Substitutions in a minibinder against N-acyl homoserine lactonase

Target, N-acyl homoserine lactonase: MAVCLTSPLERRHGEKRMKTFQVGSYHVTRIEEMLTPGFKPAFLFPDYTPDIFEEHKLLSGPRFWDEPTQKVMSSMHSWMIRDDRHTILIDTGCGNDKTRALPLFERFHQLHLPYLERLAEAGVRPEDVTLVICTHLHIDHVGWNTKLVDGRWVPTFPNAKYIFSRREFAHWQSPTGGHLTLPENIAVIEDSVLPVIEAGQVEFIDDGSKIIEGLFFQDAFGHTAGHGMLKLESGNDAAIFPGDSLHQPMQVFRPDWNSRFCEQAAQARTTRRSILDYCSDRHALLLPAHFGAPHGGYVTRHAGGYDFAPADDLVVAG

Starting binder: MLTKLQQIRILKNVEDEIEFLKKIGKATEDDKDYLRQILDFVEKNSGGKNKETIKRLRKEVDEL

Backbone model:
């Protein structure tokens, strides 16, 4: 007889429980901004070939594929890590009220999504957030760093320390830096990054920094020149928050496939393989920024490459 | 308005992307539309600068 442990929040979306993974002493919850069809795979991955769907039927399921639009399903979300003392957000989505001029990014333009309401449904108010950590400074990872109040961008999380990689910020500040790879990224620094620096809430960190006990920042270059990831280790449990080192489950099966948004092709491939090896060797939970439901899972390595198992497809032993 | 350096950097990235798409020989209409959107943005925000480069890159996009 199965014992139902579902929370009252399970029914608000008609079908889904708010999932909390336990990683040792830490609780990890997805805070959804949106879940929609994203890009066509041939656009997102220049190396794309359609035989991947024949080889990996998992990828054609409705969690990862939207048949009407012929696009991969894409999530925009924060990962929230909690313990007794900390409430941490890893990345902050696209944000509301932002101007994003390119038609390609129209789905990020002038949003009015209930992200803060979803955070409140998880029992967290903006003032309760103690840390905000950005894996990198792209348009879809920094947006809720700020909100619009009386025509000004102000910190969304008034008591939080915002943690940015020193290298990533230096990259974005350079006259030849990465914020110029997309015209919308010019606005991102101004509306979503500088206001929290000007508020005095930012701490810059370097490779190997311990954020809190068990949570470490590590350089994960390639997608951007200063891209970073978070590793959470507690007892025998581990999770990795790889940011955009992987965009889609396709890249577990095809680790050489870079997204078109990767700045350093060879480095991005090296970083992705290192992440997949770590996940397999450590049996770590992979929690990427954009995977469709259940938004993460496990990696196993074998002679021919890697396999991906979505988190809710596995029976937890003991 | 884009600064001179921003214009040069964005247009260089367009040029590099065109070169990449030529190398792999798999440019789609979505690829072309993306690059055209970037060129349109630069042209609108350039104060009339870089007209010859933008014209050249538009032609190269059309030929992908």
């Amino acid at each position: 007889m199965a014992v139902c442990l579902t929370s009252p929040l399970e029914r608000r979306h008609g079908e889904k429980r708010m999932k909390t993974f336990q990683v040792g002493s830490y609780h990890v919850t997805r805070i959804e901004e949106m879940l929609t069809p994203g890009f066509k795979p041939a656009f997102l991955f220049p190396d794309y070939t359609p035989d991947i769907f024949e080889e990996h039927k998992l990828l054609s399921g409705p969690r990862f594929w939207d048949e009407p639009t012929q696009k991969v399903m894409s999530s925009m979300h924060s990962w929230m890590i909690r313990d007794d003392r900390h409430t941490i957000l890893i990345d902050t989505g696209c944000g509301n009220d932002k101007t994003r001029a390119l038609p390609l990014f129209e789905r990020f333009h002038q949003l009015h999504l209930p992200y803060l309401e979803r955070l409140a449904e998880a029992g967290v108010r903006p003032e309760d957030v103690t840390l905000v950590i950005c894996t990198h400074l792209h348009i879809d990872h920094v947006g809720w760093n700020t909100k619009l109040v009386d025509g000004r961008w102000v910190p969304t999380f008034p008591n939080a320390k915002y943690i940015f990689s020193r290298r990533e910020f230096a990259h974005w500040q350079s006259p030849t830096g990465g914020h110029l790879t997309l015209p919308e990224n010019i606005a991102v620094i101004e509306d979503s990054v500088l206001p929290v620096i000007e508020a005095g809430q930012v701490e810059f960190i370097d490779d190997g920094s311990k954020i809190i006990e068990g949570l470490f920042f590590q350089d994960a270059f390639g997608h951007t020149a200063g891209h970073g990831m978070l590793k959470l280790e507690s007892g025998n449990d581990a999770a990795i928050f790889p940011g955009d080192s992987l965009h889609q489950p396709m890249q577990v099966f095809r680790p050489d496939w870079n997204s078109r948004f990767c700045e350093q092709a060879a480095q991005a491939r090296t970083t992705r393989r290192s992440i997949l090896d770590y996940c397999s060797d450590r049996h770590a939970l992979l929690l990427p920024a954009h995977f469709g439901a259940p938004h993460g899972g496990y990696v196993t390595r074998h002679a021919g490459g890697y396999d991906f198992a979505p988190a809710d497809d596995l029976v937890v032993a003991g | 308005m884009l600064t001179k350096l921003q214009q040069i950097r964005i247009l260089k990235n367009v040029e590099d992307e065109i070169e990449f798409l030529k190398k792999i020989g798999k440019a789609t209409e979505d690829d072309k539309d993306y690059l055209r959107q970037i060129l349109d943005f630069v042209e609108k925000n350039s104060g009339g600068k870089n007209k010859e480069t933008i014209k050249r890159l538009r032609k190269e996009v059309d030929e992908l």

All structures and outcomes described here are computed, and none rests on a binding measurement.

Step 1. Lys26→Arg/Asp31→Leu/Ile38→Leu makes predicted binding much weaker than that of the starting design, which remains the reference. Originally, binder Lys26 hydrogen-bonds to the backbone of target Tyr48, binder Asp31 forms a salt bridge with target Arg260, and binder Ile38 rests on target Pro183. The variant cannot be placed reliably. Leucine cannot form the salt bridge, but any of the three substitutions may contribute.

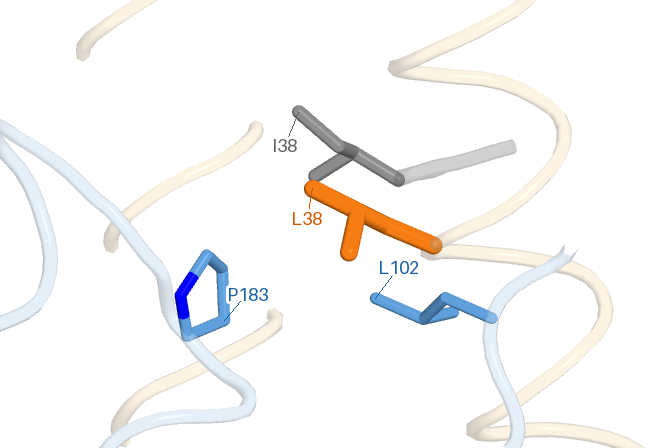
Ile38→Leu beside target Leu102 and Pro183, with the old side chain gray, the new one orange and target residues blue. In every panel, a dashed line is a polar contact in that particular model; the text goes by what most predictions agree on, which may be fewer bonds.

Step 2. Thr28→Ile is predicted to be advantageous and is carried forward. Threonine in this binder loop only grazes target Ala42, whereas isoleucine lies against both Ala42 and Phe43 of the target. The larger, nonpolar side chain probably suits this hydrophobic patch better. Binder Lys26 also gains a hydrogen bond to the backbone of target Asp47.

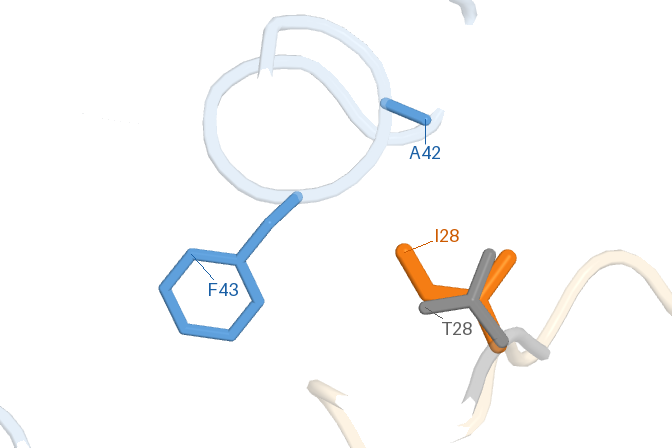
Thr28→Ile beside target Ala42 and Phe43.

Step 3. Ile10→Gln scores far below the reference and is dropped. Ile10, in the binder's first helix, contacts target Thr181 and Pro183, and with glutamine no dependable binding mode emerges. In this sequence background, the polar amide apparently fails to replace the nonpolar contact.

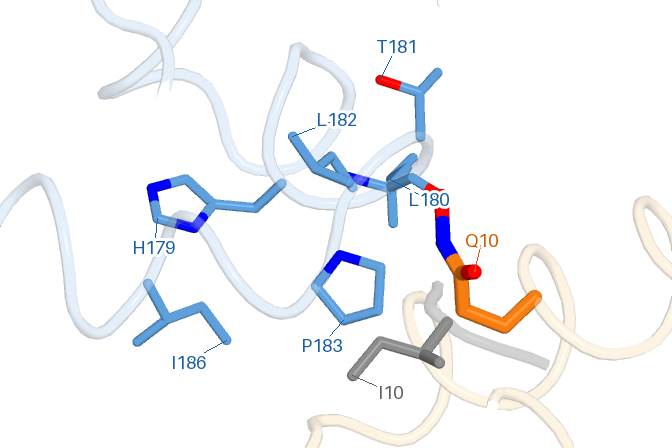
Ile10→Gln with target His179 to Pro183 and Ile186.

Step 4. With Ile10→Gln/Ile24→Leu/Phe41→Tyr, predicted binding is weaker, so the reference stands. Binder Gln10 gives up contact with target Thr181, but hydrogen-bonds to the backbone of target Leu180 and touches target Leu182 and Pro183. Binder Leu24 keeps the contact with target Pro46, while binder Tyr41 retains target Leu102 and Pro183 but loses Ala101. The bond from binder Lys26 to target Asp47 also disappears, and these losses may together outweigh the gains.

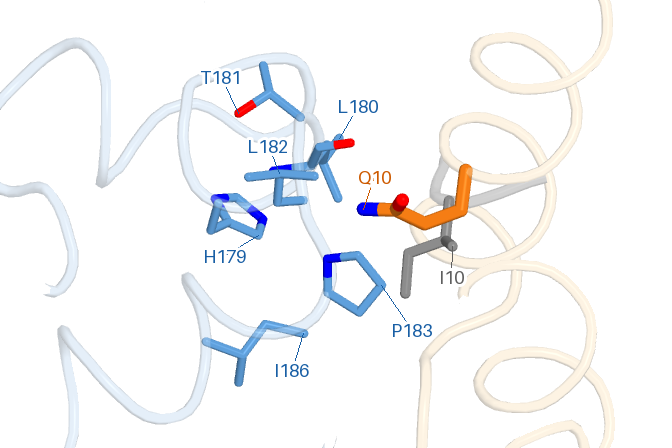
Ile10→Gln among target residues including Leu180, Leu182 and Pro183.

Step 5. Asn13→His/Lys26→Ile/Gln37→Ile is predicted to be highly damaging and is not kept. All three original residues hydrogen-bond to the target backbone: binder Asn13 at target Thr181, binder Lys26 at target Asp47 and Tyr48, and binder Gln37 at target Leu104. Isoleucine side chains cannot make such bonds, which may be why the modelled complex becomes uncertain.

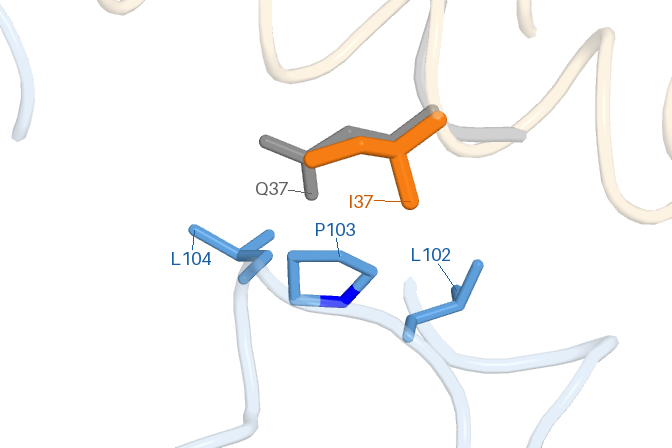
Gln37→Ile beside target Leu102, Pro103 and Leu104.

Step 6. Phe41→Tyr is predicted to be tolerated, scoring about level with the reference, which is retained. Either ring, projecting from the binder's second helix, covers target Ala101, Leu102 and Pro183, so the hydroxyl seems to add little. A new contact between binder Arg9 and target Thr176 brings no evident benefit.

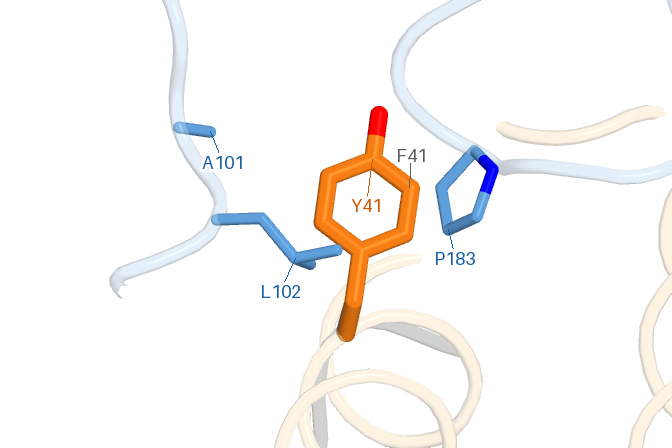
Phe41→Tyr with target Ala101, Leu102 and Pro183.

Step 7. Gln6→Arg/Arg9→Lys/Ile24→Arg scores far below the reference and is discarded. Binder positions 6 and 9 both lose target Leu180, and the hydrogen bond from position 9 shifts from the backbone of target Pro175 to that of Thr176. Binder Arg24 adds bonds to the backbone of target Ala42 and Pro46, but binder Asn13 and Lys26 lose their bonds to the target. The new polar contacts appear to come at the expense of established ones.

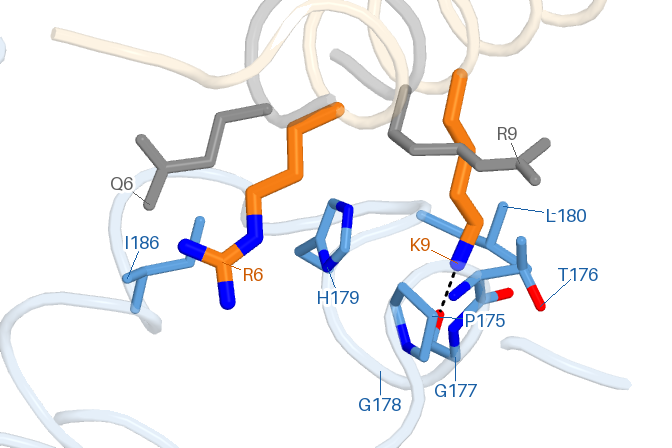
Arg9→Lys and Gln6→Arg with target Pro175 to Leu180 and Ile186.

Step 8. Predicted binding is much weaker after Ile38→Trp, and isoleucine stays. Binder Ile38 sits against target Pro183, whereas the variant has no trustworthy placement. The bulky indole plausibly does not fit the space available.

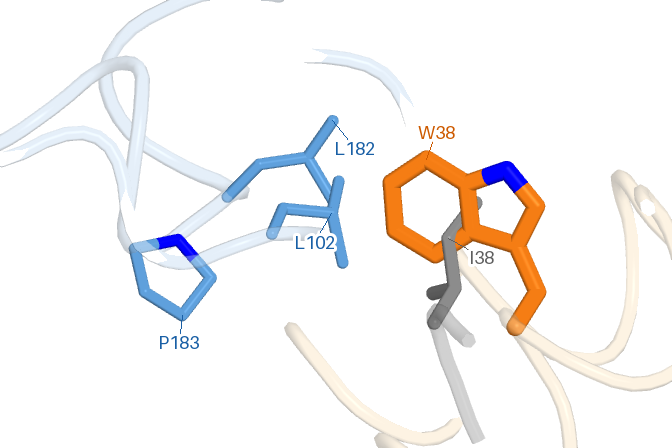
Ile38→Trp near target Leu102, Leu182 and Pro183.

Step 9. Ile10→Gln/Asn13→Tyr/Phe41→Tyr scores above the reference and replaces it. Binder Gln10 now hydrogen-bonds to the backbone of target Thr181, as binder Asn13 did before, and lies along target Thr181 to Pro183. Binder Tyr13 leans on target Leu182, binder Tyr41 preserves the ring contacts, and binder Lys26 loses its bond to target Asp47. Since Ile10→Gln alone is damaging and Phe41→Tyr alone is neutral in the predictions, positions 10 and 13 may cooperate by exchanging polar and packing roles, although Asn13→Tyr is not tested alone.

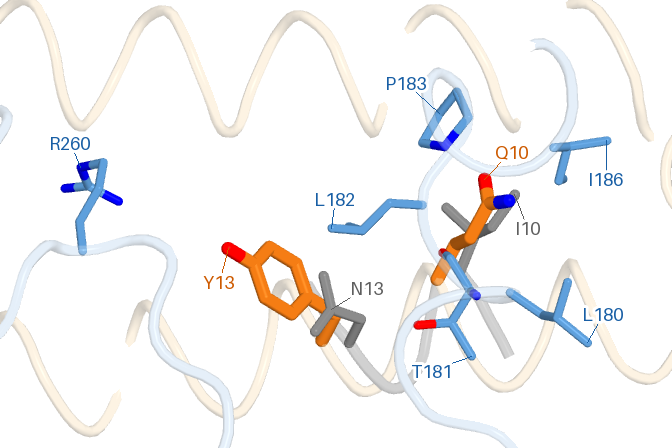
Ile10→Gln and Asn13→Tyr with target Leu180 to Pro183, Ile186 and Arg260.

Step 10. Asp30→Ser is predicted to be severely damaging and is rejected. Asp30, in the binder's second helix, forms a salt bridge with target Lys40 and touches target Phe43. Serine is shorter and uncharged, so losing the ion pair is a likely reason that no well-defined complex results.

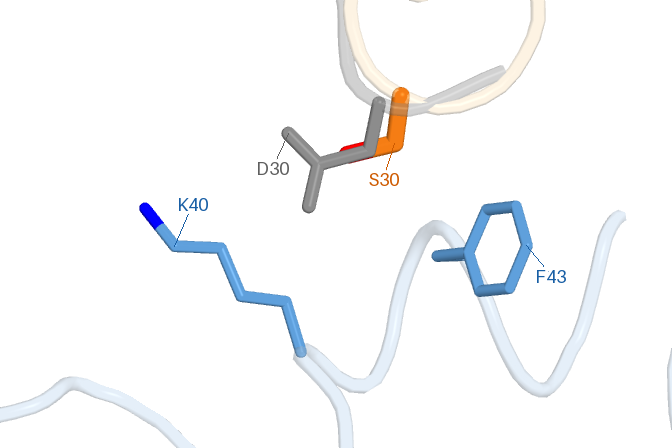
Asp30→Ser beside target Lys40 and Phe43.

Step 11. Arg9→Tyr/Phe20→Trp/Tyr41→Leu gives much weaker predicted binding, leaving the reference unchanged. In the reference, binder Arg9 hydrogen-bonds to the backbone of target Thr176, binder Phe20 meets target Pro46, and binder Tyr41 covers target Ala101, Leu102 and Pro183. Three separate patches change at once and the variant's position is uncertain, so the cause cannot be assigned.

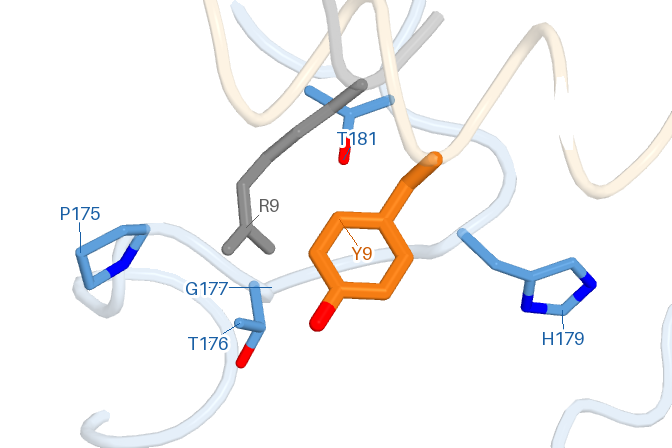
Arg9→Tyr among target residues including Pro175, Thr176 and Thr181.

Step 12. Arg9→Met/Gln10→Met/Ile28→Thr scores far below the reference and is set aside. Methionine cannot reproduce the hydrogen bonds from binder Arg9 and Gln10 to the backbone of target Thr176 and Thr181, and threonine reverses the favorable substitution beside target Ala42 and Phe43. Both effects may matter, though there is no reliable complex in which to check them.

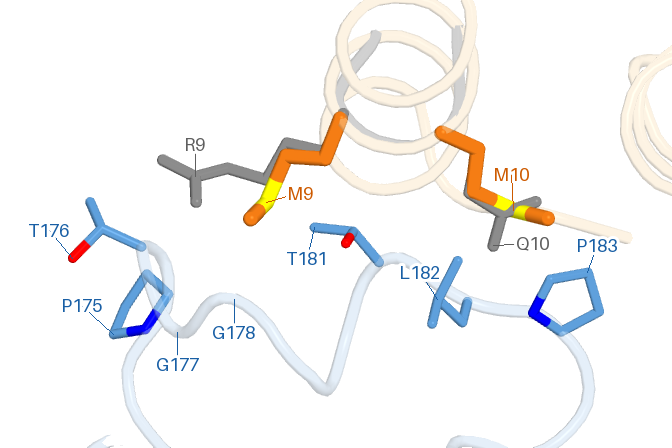
Arg9→Met and Gln10→Met, with the variant overlaid on the earlier design's pose, near target Pro175 to Gly178 and Thr181 to Pro183.

Step 13. Gln37→Phe is predicted to be strongly damaging, so glutamine is kept. Binder Gln37 both lies against target Pro103 and Leu104 and hydrogen-bonds to the backbone of the latter. The variant does not settle convincingly on the target, as is also true of the Ile37 variant in step 5, suggesting that nonpolar bulk cannot stand in for the amide.

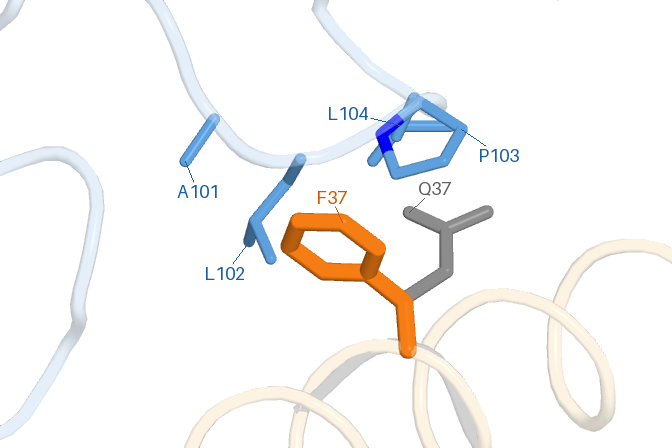
Gln37→Phe, with the variant overlaid on the earlier design's pose, near target Ala101 to Leu104.

Step 14. For Arg9→Ser/Asp30→Glu/Asp31→Glu, predicted binding is much weaker, and the reference holds. Both glutamates keep the salt bridges to target Lys40 and Arg260, but binder Ser9 loses target Thr176 and touches only Thr181. Elsewhere, binder Phe20 leaves target Pro46 and binder Lys26 loses its bond to target Tyr48. Serine may be too short, the longer acids may displace the binder, or both.

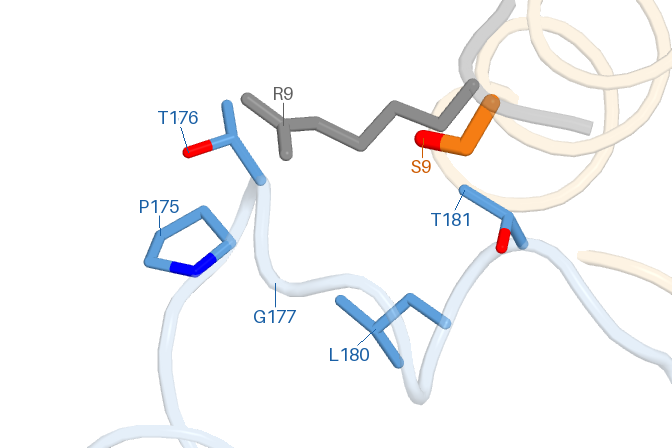
Arg9→Ser with target Pro175 to Gly177, Leu180 and Thr181.

Step 15. With Leu21→Phe/Ile24→Leu/Ala27→Val, predicted binding is stronger, and the variant becomes the reference. Binder Leu24 rests against target Pro46, which Ile24 only brushes in the preceding reference. Binder Phe21 gains a marginal contact with target Arg260, and binder position 27 still has no consistent target partner. Better coverage of the proline may help, but these modest changes do not single out one substitution.

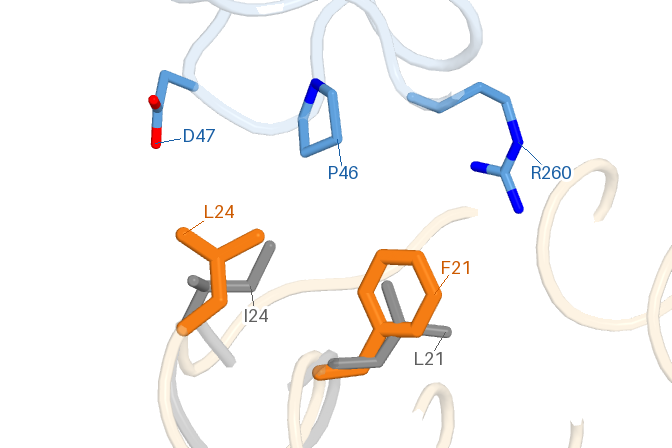
Ile24→Leu and Leu21→Phe with target Pro46, Asp47 and Arg260.

Step 16. Gln10→Ile/Leu24→Ile/Tyr41→Phe scores far below the reference and is not adopted. Binder Ile10 touches only target Pro183, forfeiting target Leu182 and the bond to Thr181. Binder Ile24 no longer holds target Pro46, and binder Asp30 loses its packing against target Lys40. Because binder Phe41 keeps the ring contacts, positions 10 and 24 are the likelier causes.

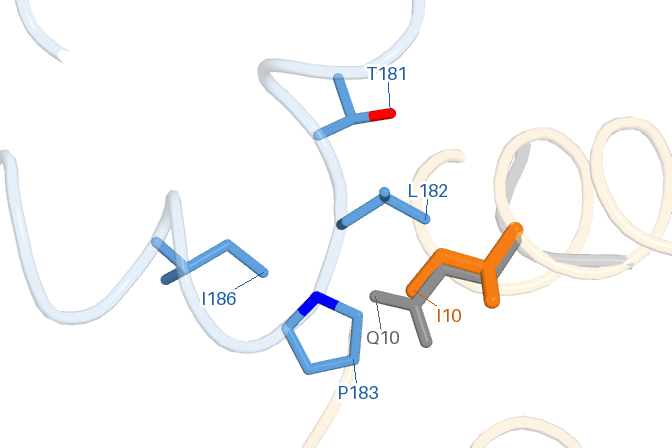
Gln10→Ile with target Thr181, Leu182, Pro183 and Ile186.

The best design overall is that of step 15, carrying Ile10→Gln/Asn13→Tyr/Leu21→Phe/Ile24→Leu/Ala27→Val/Thr28→Ile/Phe41→Tyr. Its predicted binding is much stronger than that of the starting design, and its interface is modelled with confidence.

Final binder: MLTKLQQIRQLKYVEDEIEFFKKLGKVIEDDKDYLRQILDYVEKNSGGKNKETIKRLRKEVDEL

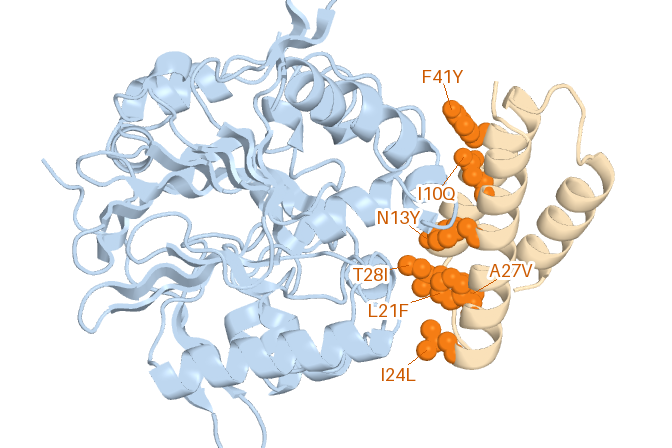
The final complex, with the target pale blue, the binder pale orange and side chains that differ from the start as orange spheres.

The predictions favor a binder that covers the target's nonpolar patches while hydrogen-bonding to its loop backbones. The preferred nonpolar contacts are binder Ile28 on target Ala42 and Phe43, binder Phe20 and Leu24 on target Pro46, binder Tyr34 on target Phe43 and Leu104, and an aromatic ring at binder position 41 over target Ala101, Leu102 and Pro183. Backbone bonds come from the long polar side chains of binder Arg9, Gln10, Lys26 and Gln37, with Gln10 favored only in designs that also have Tyr13 against target Leu182. Acidic residues complete the interface, binder Glu17 and Asp31 pairing with target Arg260, and binder Asp30 with target Lys40.

On the binder, the predictions disfavor serine at position 30, phenylalanine at 37 and tryptophan at 38. Replacing Arg9, Lys26 or Asp31 also looks unfavorable, although that evidence comes only from combined substitutions.